Student: The target is the 3HB-oligomer hydrolase 3HBOH from Marinobacter.
Target sequence: MFVTGRADAILPINHTSRPYVGLNRRVEGKHSGLRYYEILNAHHLDVLNGFPGIAERYVPLHHYYFQALDLVWEHLTEKRPLPPSQVVRTMPRGNLTTPLGEANLPAISPEPVPQDRIVFTGSQLRIPE
Starting binder sequence: SILDEMIDRFFDRMDPRYVSKAKIEKYRKKLKGIVKILQERGMSDEELMEFLMSFFYNAFLNQ

Modelled complex:
């Protein structure tokens, strides 16, 4: 399972996450159990979100790391299906005075619309804009 | 174990000013529990290291 921020321009995801997803073993045995969640407006260094100019433009990636751990736990203990690979379309708060809320941090959807779905074709990922 | 050290490194890097210590410890324990279940189901240490790397790839690549 991968949770990565799309705004991570310093670590280009085409050279790190995406090839790595194609090479990693499935968590769930013979079938493809690998899931890839790409979080808009997030980068891998959540510590930077404490700086002015960052906090209003980016959302905390750790929110989705924790959600993903809950999803894996429920999958293993309650046999709940993992959500399909998808883009999560977050909404940055835009200013420091507005606290982050549920509208800014949508959940990883169990049934993403086709426009948000990430599709694996052969060795290639098709990732929505 | 090496797996426990990987998990601890990830959570030790979290800033308690932005994520409560209680939440950090809750998910540290949850991830260690996930690894234990996967080990009981026959996943090798190599497969578990790949699972952790797939989950924490930024932390691993920046180490």
């Amino acid at each position: 399972m991968f949770v990565t921020g799309r705004a991570d321009a310093i670590l280009p995801i085409n050279h790190t996450s995406r090839p790595y997803v194609g090479l990693n073993r499935r968590v769930e045995g013979k079938h493809s159990g690998l899931r890839y969640y790409e979080i808009l407006n997030a980068h891998h260094l959540d510590v930077l979100n404490g700086f002015p100019g960052i906090a209003e433009r980016y959302v905390p990636l750790h929110h989705y790391y924790f959600q993903a751990l809950d999803l894996v736990w429920e999958h293993l203990t309650e046999k709940r299906p993992l959500p399909p690979s998808q883009v999560v379309r977050t909404m940055p708060r835009g200013n420091l005075t507005t606290p982050l809320g549920e509208a800014n941090l949508p959940a990883i959807s169990p049934e993403p619309v086709p426009q948000d779905r990430i599709v694996f074709t052969g060795s290639q990922l098709r990732i929505p804009e | 174990s090496i797996l426990d050290e990987m998990i601890d490194r990830f959570f030790d890097r979290m800033d308690p000013r932005y994520v409560s210590k209680a939440k950090i410890e809750k998910y540290r324990k949850k991830l260690k529990g996930i690894v234990k279940i996967l080990q009981e189901r026959g996943m090798s240490d190599e497969e578990l290291m790949e699972f952790l790397m797939s989950f924490f790839y930024n932390a691993f690549l920046n180490q």
Both the structures and the outcomes here are computed: binding is judged from interface scores on predicted structures, not from measurement.

Student: Step 1 combines G33A, in the binder's helix 2, with S54R, N58D and A59Y, in its helix 3. How does the set fare against the starting design?

Tutor: It comes out ahead in the prediction, so all four mutations enter the working design. Ala33 now packs on the target's Trp73, which Gly33 hardly reached. Ser54 had hydrogen-bonded to the backbone of target Met1 and touched Phe2; Arg54 lies on Phe2 and Tyr20. Asn58 only touched His44, while Asp58 hydrogen-bonds to Thr4 and Ser17, despite sitting near the like-charged Asp8. Tyr59 packs on Tyr65, where Ala59 had no steady contact. More side chain at the interface probably helps, but the four shares can't be separated.

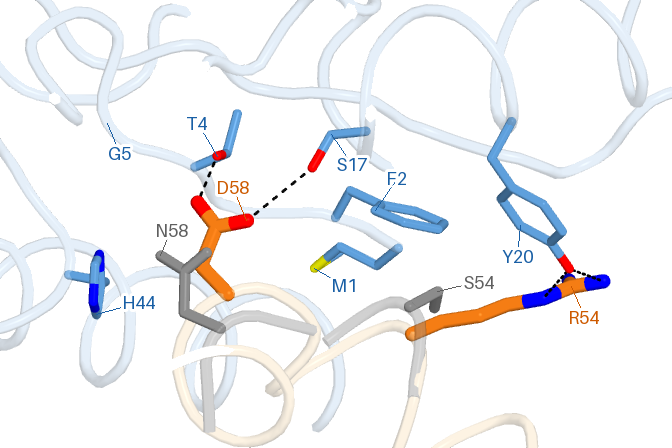
N58D and S54R in close-up, with the old side chains gray, the new ones orange and target residues including Phe2, Thr4, Ser17, Tyr20 and His44 blue. Here and below, any dashes link polar atoms that lie close in one sampled model; some don't hold up in repeat predictions, and the text doesn't count them.

Student: Step 2 is R41Y, near the end of helix 2, plus F55Q in helix 3. What does the prediction say?

Tutor: Predicted binding is weaker, and the working design stays as it was. Phe55 had packed on the target's Met1, Tyr65, Ala68 and Leu69. Gln55 keeps only a hydrogen bond to the backbone of Met1, and a polar amide is likely a poor substitute for an aromatic ring among such neighbors. Tyr41 also loses Arg41's hydrogen bond to the backbone of Leu76, so the blame may be shared.

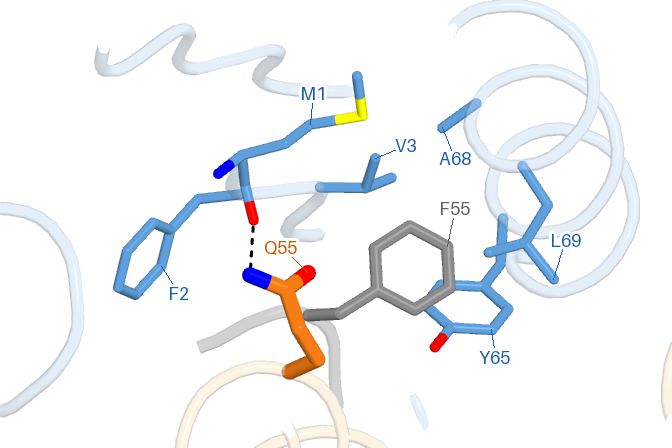
F55Q in close-up, with target residues Met1, Tyr65, Ala68 and Leu69.

Student: Step 3 puts isoleucine at two places: K30I in helix 2 and Y57I in helix 3. Does greasier mean better here?

Tutor: Not in this pair, which scores below the working design and is dropped. Lys30 forms a salt bridge with the target's Asp70 and packs on Trp73; Ile30 keeps the packing but, being uncharged, cannot keep the salt bridge. Tyr57 touched Phe2, Thr16 and Ser17 and hydrogen-bonded to the backbone of Thr16, whereas Ile57 touches only Phe2.

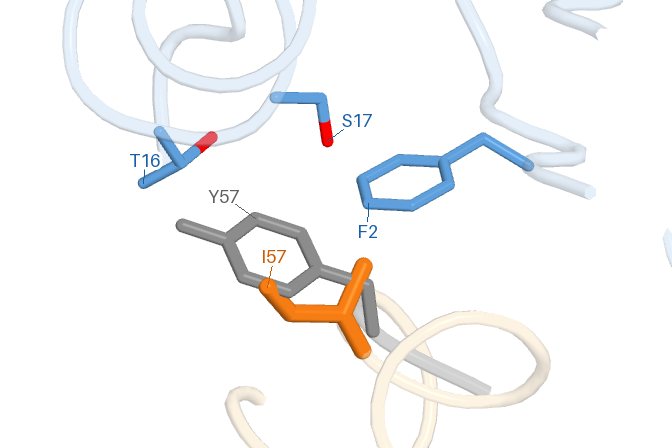
Y57I in close-up, with target residues Phe2, Thr16 and Ser17.

Student: Step 4 changes the loop between helices 1 and 2, with M14F and Y18I. What happens?

Tutor: The pair is predicted to strengthen binding, and both mutations are carried forward. The local contacts barely explain it: Phe14 packs on the target's Phe66 just as Met14 did, and Ile18 keeps Val47 but gives up Gly50. An aromatic ring may suit Phe66 better. Elsewhere, the binder's Tyr59 gains contacts with Asp46, including a hydrogen bond, and with Leu61.

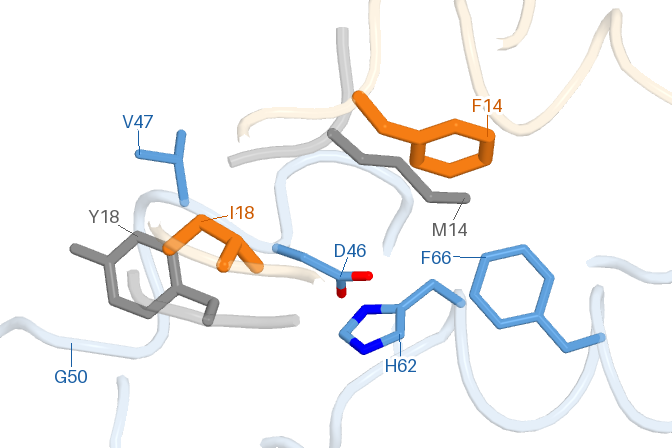
Y18I and M14F in close-up, with target residues Asp46, Val47, Gly50 and Phe66.

Student: Step 5 has four mutations: Y27R and R41E in helix 2, and Y59R and L61I in helix 3. Can new charges pay their way?

Tutor: Predicted binding is much weaker, so none is kept. Two salt bridges do form, Arg27 with the target's Asp70 and Glu41 with its Arg26. But Tyr59 had packed on His44, Asp46, Leu61, His62 and Tyr65, and Arg59 retains only a hydrogen bond to the backbone of His44. Residue 61 has no steady contact either way. The whole pose shifts, and the new charges evidently don't make up for what is lost.

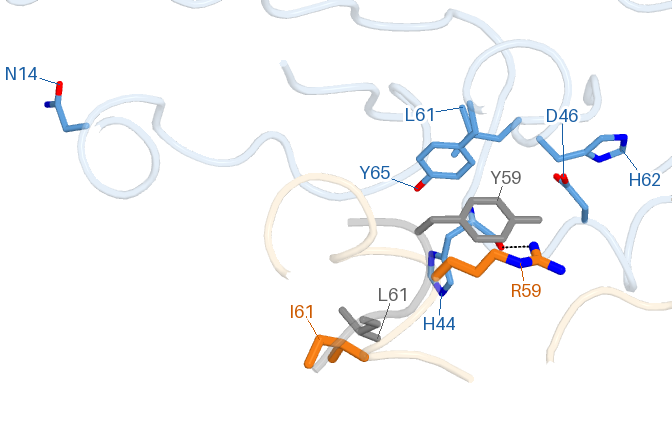
Y59R and L61I in close-up, with target residues His44, Asp46, Leu61, His62 and Tyr65.

Student: Step 6 tries other rings: F11Y in helix 1, F14Y in the loop, and Y59H and L61F in helix 3. Are they interchangeable?

Tutor: As a set they are expected to reduce affinity, and the working design is unchanged. Tyr14 still packs on the target's Phe66, residue 11 has only marginal contact before and after, and Phe61 gains Leu11. The clear local loss is at 59, where the smaller His59 touches only Tyr65. The pose also moves, so the loss can't be pinned on one mutation.

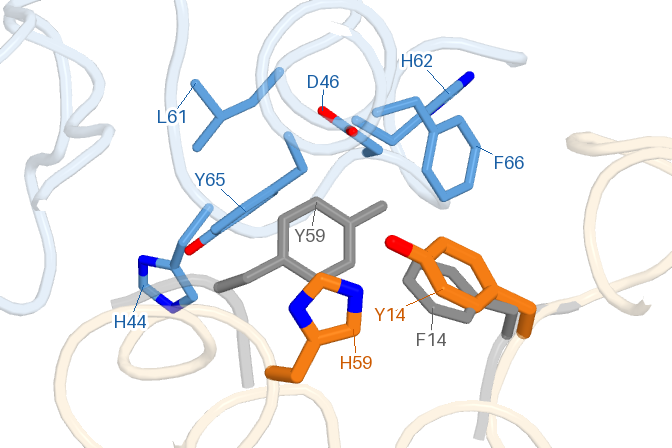
Y59H and F14Y in close-up, with target residues His44, Asp46, Leu61, His62, Tyr65 and Phe66.

Student: Step 7 takes I18P in the loop, I34A in helix 2, and Y57R and Y59W in helix 3. Where does that land?

Tutor: Far behind in the prediction, and it is rejected. Ile34 packs on the target's Leu69, Val72, Trp73 and Leu76; Ala34, probably too small to span them, keeps only Trp73. Trp59 has no steady contact, and Pro18 loses Val47. Arg57 does gain hydrogen bonds to Thr4 and Ser17, but the binder settles into a different pose.

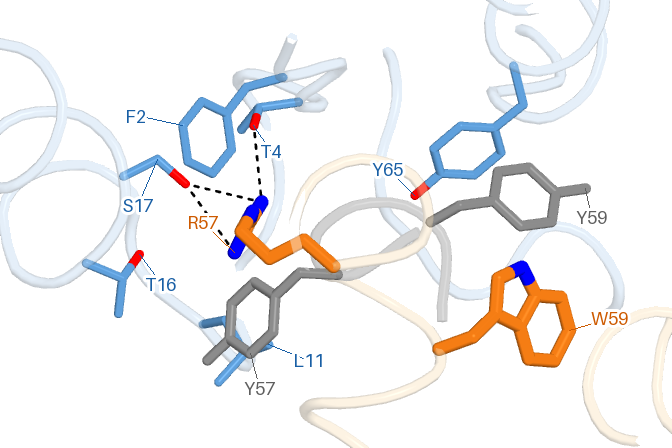
Y59W and Y57R in close-up, with the old binder laid onto the new pose and target residues including Phe2, Thr4, Ser17 and Tyr65.

Student: Step 8 returns tyrosine to the loop with I18Y and reverses a charge in helix 3 with R54E. Does the charge matter?

Tutor: Predicted binding is about level, so the working design stands. Glu54 packs on the target's Phe2 and Tyr20, as Arg54 does, and adds a hydrogen bond to Tyr20. Tyr18 packs on Val47 and Gly50. Against that, Asp58 loses its hydrogen bonds to Thr4 and Ser17. Position 54 seems to rely more on reach than on the sign of its charge.

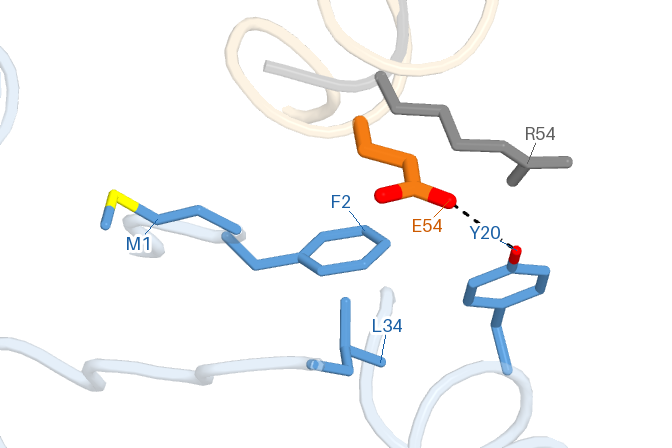
R54E in close-up, with target residues Met1, Phe2, Tyr20 and Leu34.

Student: Step 9 is Y27M and I37N, both in helix 2. What do they do?

Tutor: Together they are predicted to weaken binding badly, and neither is kept. Met27 still packs on the target's Phe66 and Leu69 but loses Tyr27's contact and hydrogen bond with Asp70. Asn37, short and polar, hardly meets Trp73 and Leu76, where Ile37 packed firmly. Either change could be costly.

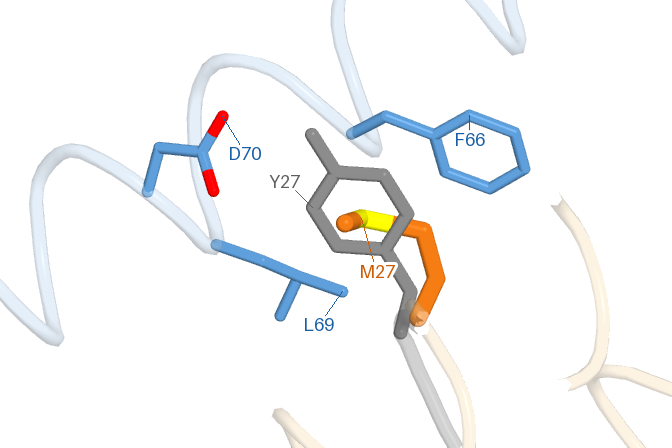
Y27M in close-up, with target residues Phe66, Leu69 and Asp70.

Student: Step 10 stays in helix 2 with K36R and I37K. Is another polar residue at 37 just as costly?

Tutor: No, this pair scores level with the working design, though it doesn't replace it. Lys37 gives up the target's Leu76 but still packs on Trp73, presumably through its long hydrocarbon stem. Residue 36 has no steady contact in either form.

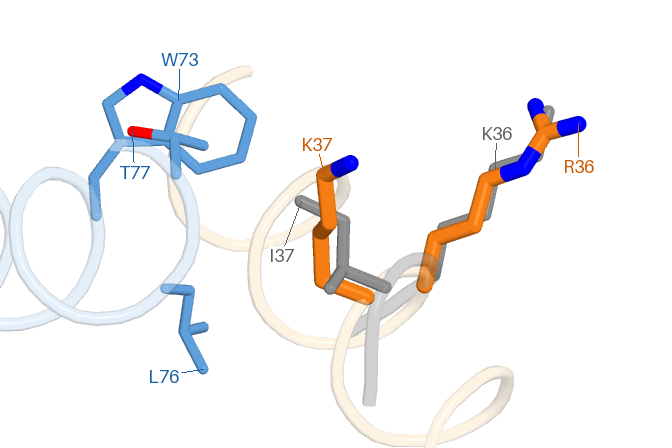
I37K and K36R in close-up, with target residues Trp73, Leu76 and Thr77.

Student: Step 11 adds two rings: D15W in the loop and I37Y in helix 2. How do they do?

Tutor: Predicted binding hardly moves, and the working design is retained. Trp15 packs on the target's His62, Tyr65 and Phe66, where Asp15 made almost no contact. Tyr37 keeps Trp73 and Leu76, adds Thr77 and hydrogen-bonds to the backbone of Leu76. Yet Phe14 loses Phe66 and Arg41 loses its own bond to Leu76, so the gains may simply displace older contacts.

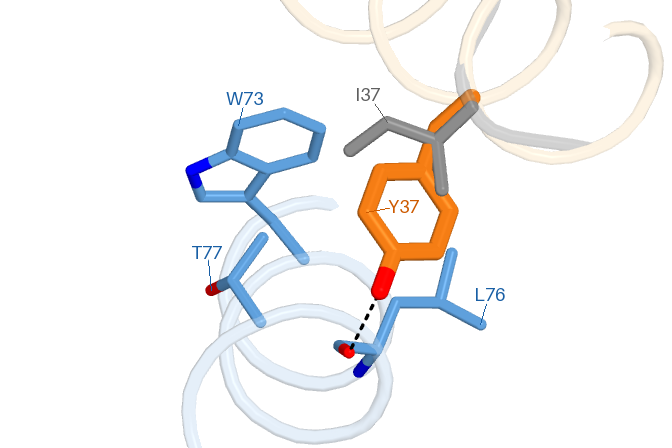
I37Y in close-up, with target residues Trp73, Leu76 and Thr77.

Student: Step 12 covers I18K in the loop, R41H in helix 2, and Y57W and D58S in helix 3. What is the result?

Tutor: This set comes out behind, so it is discarded. Trp57 gains contacts with the target's Phe2, Ser17 and Tyr20. But Ser58, smaller and uncharged, loses both of Asp58's hydrogen bonds, to Thr4 and Ser17, and His41 has no steady contact. Lys18 swaps packing on Val47 for a hydrogen bond to its backbone. A larger ring at 57 doesn't rescue the set.

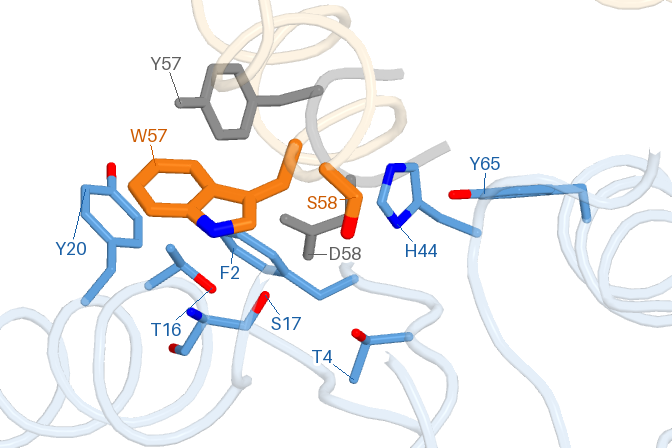
D58S and Y57W in close-up, with target residues including Phe2, Thr4, Ser17, Tyr20 and His44.

Student: Step 13 joins Y27M and R41L in helix 2 to R54W and D58Y in helix 3. Does the extra bulk pay?

Tutor: Affinity is expected to fall sharply, and the working design is untouched. Trp54 packs on the target's Phe2 and Tyr20 much as Arg54 did. Tyr58 even adds neighbors, keeping Ser17 and gaining a hydrogen bond to Thr16 while losing the one to Thr4. The plainer losses are in helix 2: Met27 again lacks the hydrogen bond to Asp70, and Leu41 lacks the one to the backbone of Leu76.

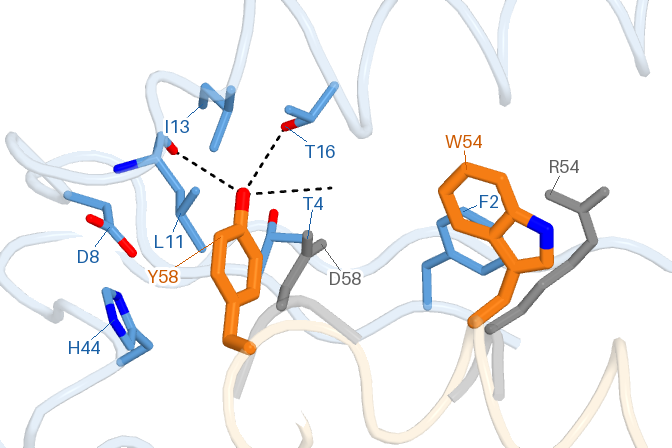
D58Y and R54W in close-up, with target residues including Phe2, Thr4, Leu11, Thr16 and His44.

Student: Step 14 is I34W in helix 2 and F55V in helix 3. Alanine at 34 was in a losing set; what about a large ring?

Tutor: It fares no better: predicted binding is far weaker, and both mutations are dropped. Trp34 packs only on the target's Trp73, losing Leu69, Val72 and Leu76, so this site probably wants a side chain of middling size. Val55, smaller than Phe55, keeps Leu69 but not Tyr65's side chain or Ala68. The pose shifts too, and the two effects remain tangled.

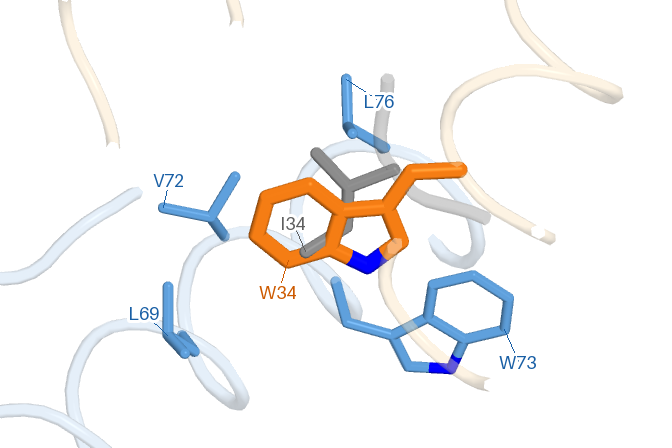
I34W in close-up, with target residues Leu69, Val72, Trp73 and Leu76.

Student: Step 15 places tyrosine at two sites: I18Y in the loop and K30Y in helix 2. Do the rings help?

Tutor: The pair scores below the working design and goes no further. Tyr30 packs on the target's Leu69, Asp70 and Trp73, more neighbors than Lys30 had, but the salt bridge with Asp70 is gone. Tyr18 touches Asp46, Val47 and Gly50. Since I18Y was roughly neutral beside R54E, suspicion leans toward K30Y, without proof.

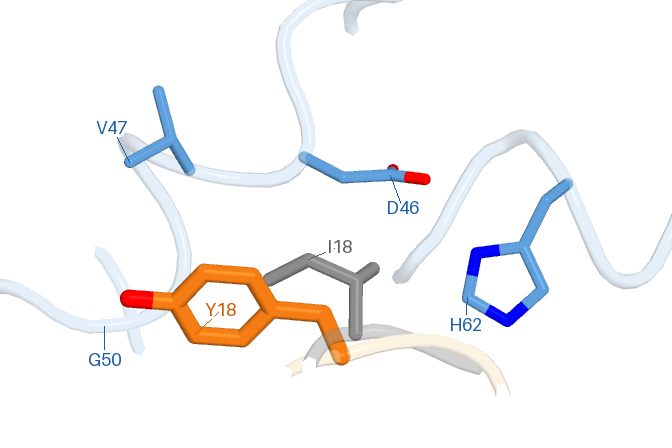
I18Y in close-up, with target residues Asp46, Val47, Gly50 and His62.

Student: Step 16 is L38M in helix 2 and F51W in helix 3. What do they bring?

Tutor: Predicted binding is stronger, and both join the working design. The contacts don't really say why. Met38 packs on the target's Leu76 just as Leu38 did, and Trp51 only grazes Met1 and Val72. At the binder's tail, Asn62 gains a hydrogen bond to the backbone of His15, and Gln63 one to His44.

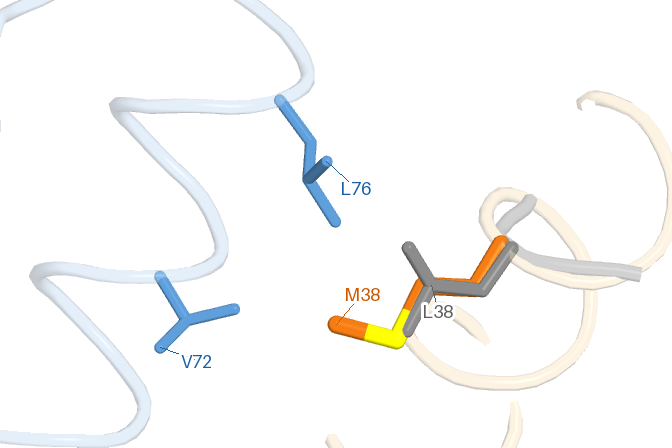
L38M in close-up, with target residues Val72 and Leu76.

Student: Step 17 changes helix 3 with F56Y and D58Q. Can glutamine stand in for aspartate?

Tutor: Not in this company: the pair is predicted to weaken binding, and the working design holds. Gln58 finds other partners, hydrogen-bonding to the backbone of the target's Met1 and Val3, but gives up Thr4 and Ser17. Tyr56 loses Phe56's packing on Tyr65, and the new tail hydrogen bonds vanish.

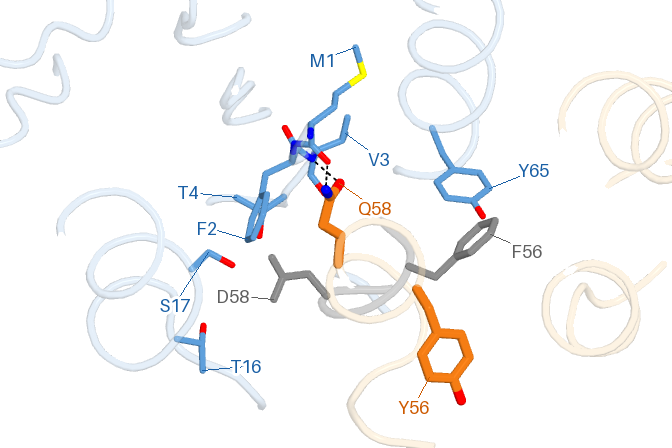
D58Q and F56Y in close-up, with target residues including Met1, Val3, Thr4, Ser17 and Tyr65.

Student: Step 18 pairs a subtle swap in the loop, I18L, with R41Y in helix 2. Is it too subtle to register?

Tutor: It does register: affinity is expected to drop, and neither mutation is adopted. Leu18 keeps the target's Val47 but loses Asp46. Tyr41 packs on Leu76 without Arg41's hydrogen bond to its backbone, and Asn62 loses its bond to His15. Any of these may contribute.

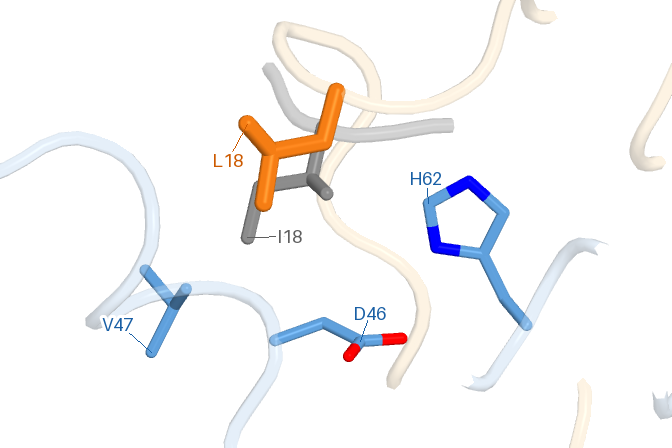
I18L in close-up, with target residues Asp46, Val47 and His62.

Student: Step 19 is F14M and I18Y in the loop, with R54S and D58S in helix 3. How does it compare?

Tutor: It falls behind in the prediction, leaving the working design in place. Ser54 keeps the target's Phe2 but loses Tyr20, and Ser58 again lacks the hydrogen bonds to Thr4 and Ser17. Both serines are probably too short to hold the old contacts. Met14 still packs on Phe66, while Tyr18 loses Val47.

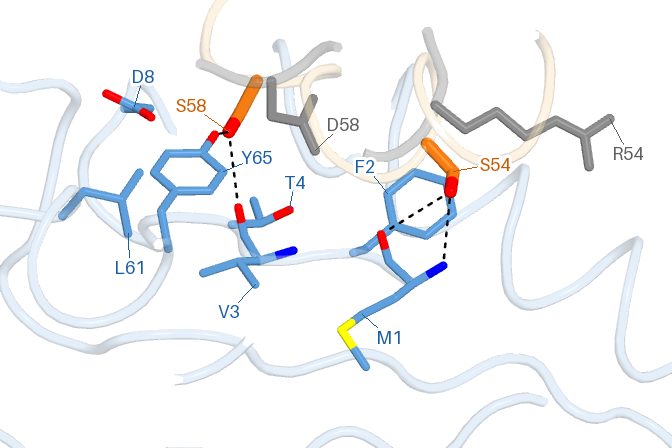
D58S and R54S in close-up, with target residues including Met1, Phe2, Thr4 and Asp8.

Student: Which design is best overall?

Tutor: The one reached at step 16, predicted to bind far more strongly than the start.
Best binder sequence: SILDEMIDRFFDRFDPRIVSKAKIEKYRKKLKAIVKIMQERGMSDEELMEWLMRFFYDYFLNQ

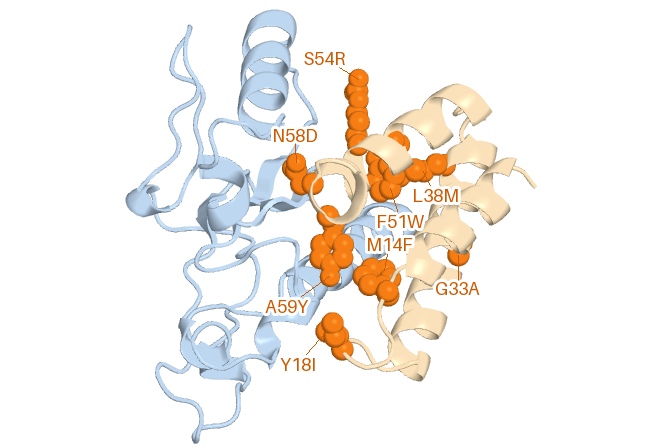
The whole final complex, with the target pale blue, the binder pale orange and the side chains that differ from the start shown as orange spheres.

Student: So what does this target want from a binder?

Tutor: Every step combined mutations, so these are leanings, not isolated effects. Along helix 2, the predictions favor a medium-sized greasy residue at 34, against the target's Leu69, Val72, Trp73 and Leu76; alanine and tryptophan both sat in heavily losing sets. They favor Tyr27, which packs and also hydrogen-bonds to Asp70, and Lys30, which pairs with that same aspartate. Arg41 outlasted every replacement tried. Position 37 is more forgiving: lysine and tyrosine were about neutral, while short, polar asparagine was in a poor set.

In helix 3, they favor Phe55 and Phe56 against the greasy patch around Tyr65, Tyr59 over arginine, histidine or tryptophan, and Asp58 for Thr4 and Ser17. Position 54 seems to want a long side chain over Phe2 and Tyr20, of either charge. In the loop, Phe14 and Ile18 are favored, though tyrosine at 18 was once neutral.

What to avoid is trading a buried ring for a polar or much smaller group, dropping the partners of Asp70, or assuming that more contacts mean stronger predicted binding.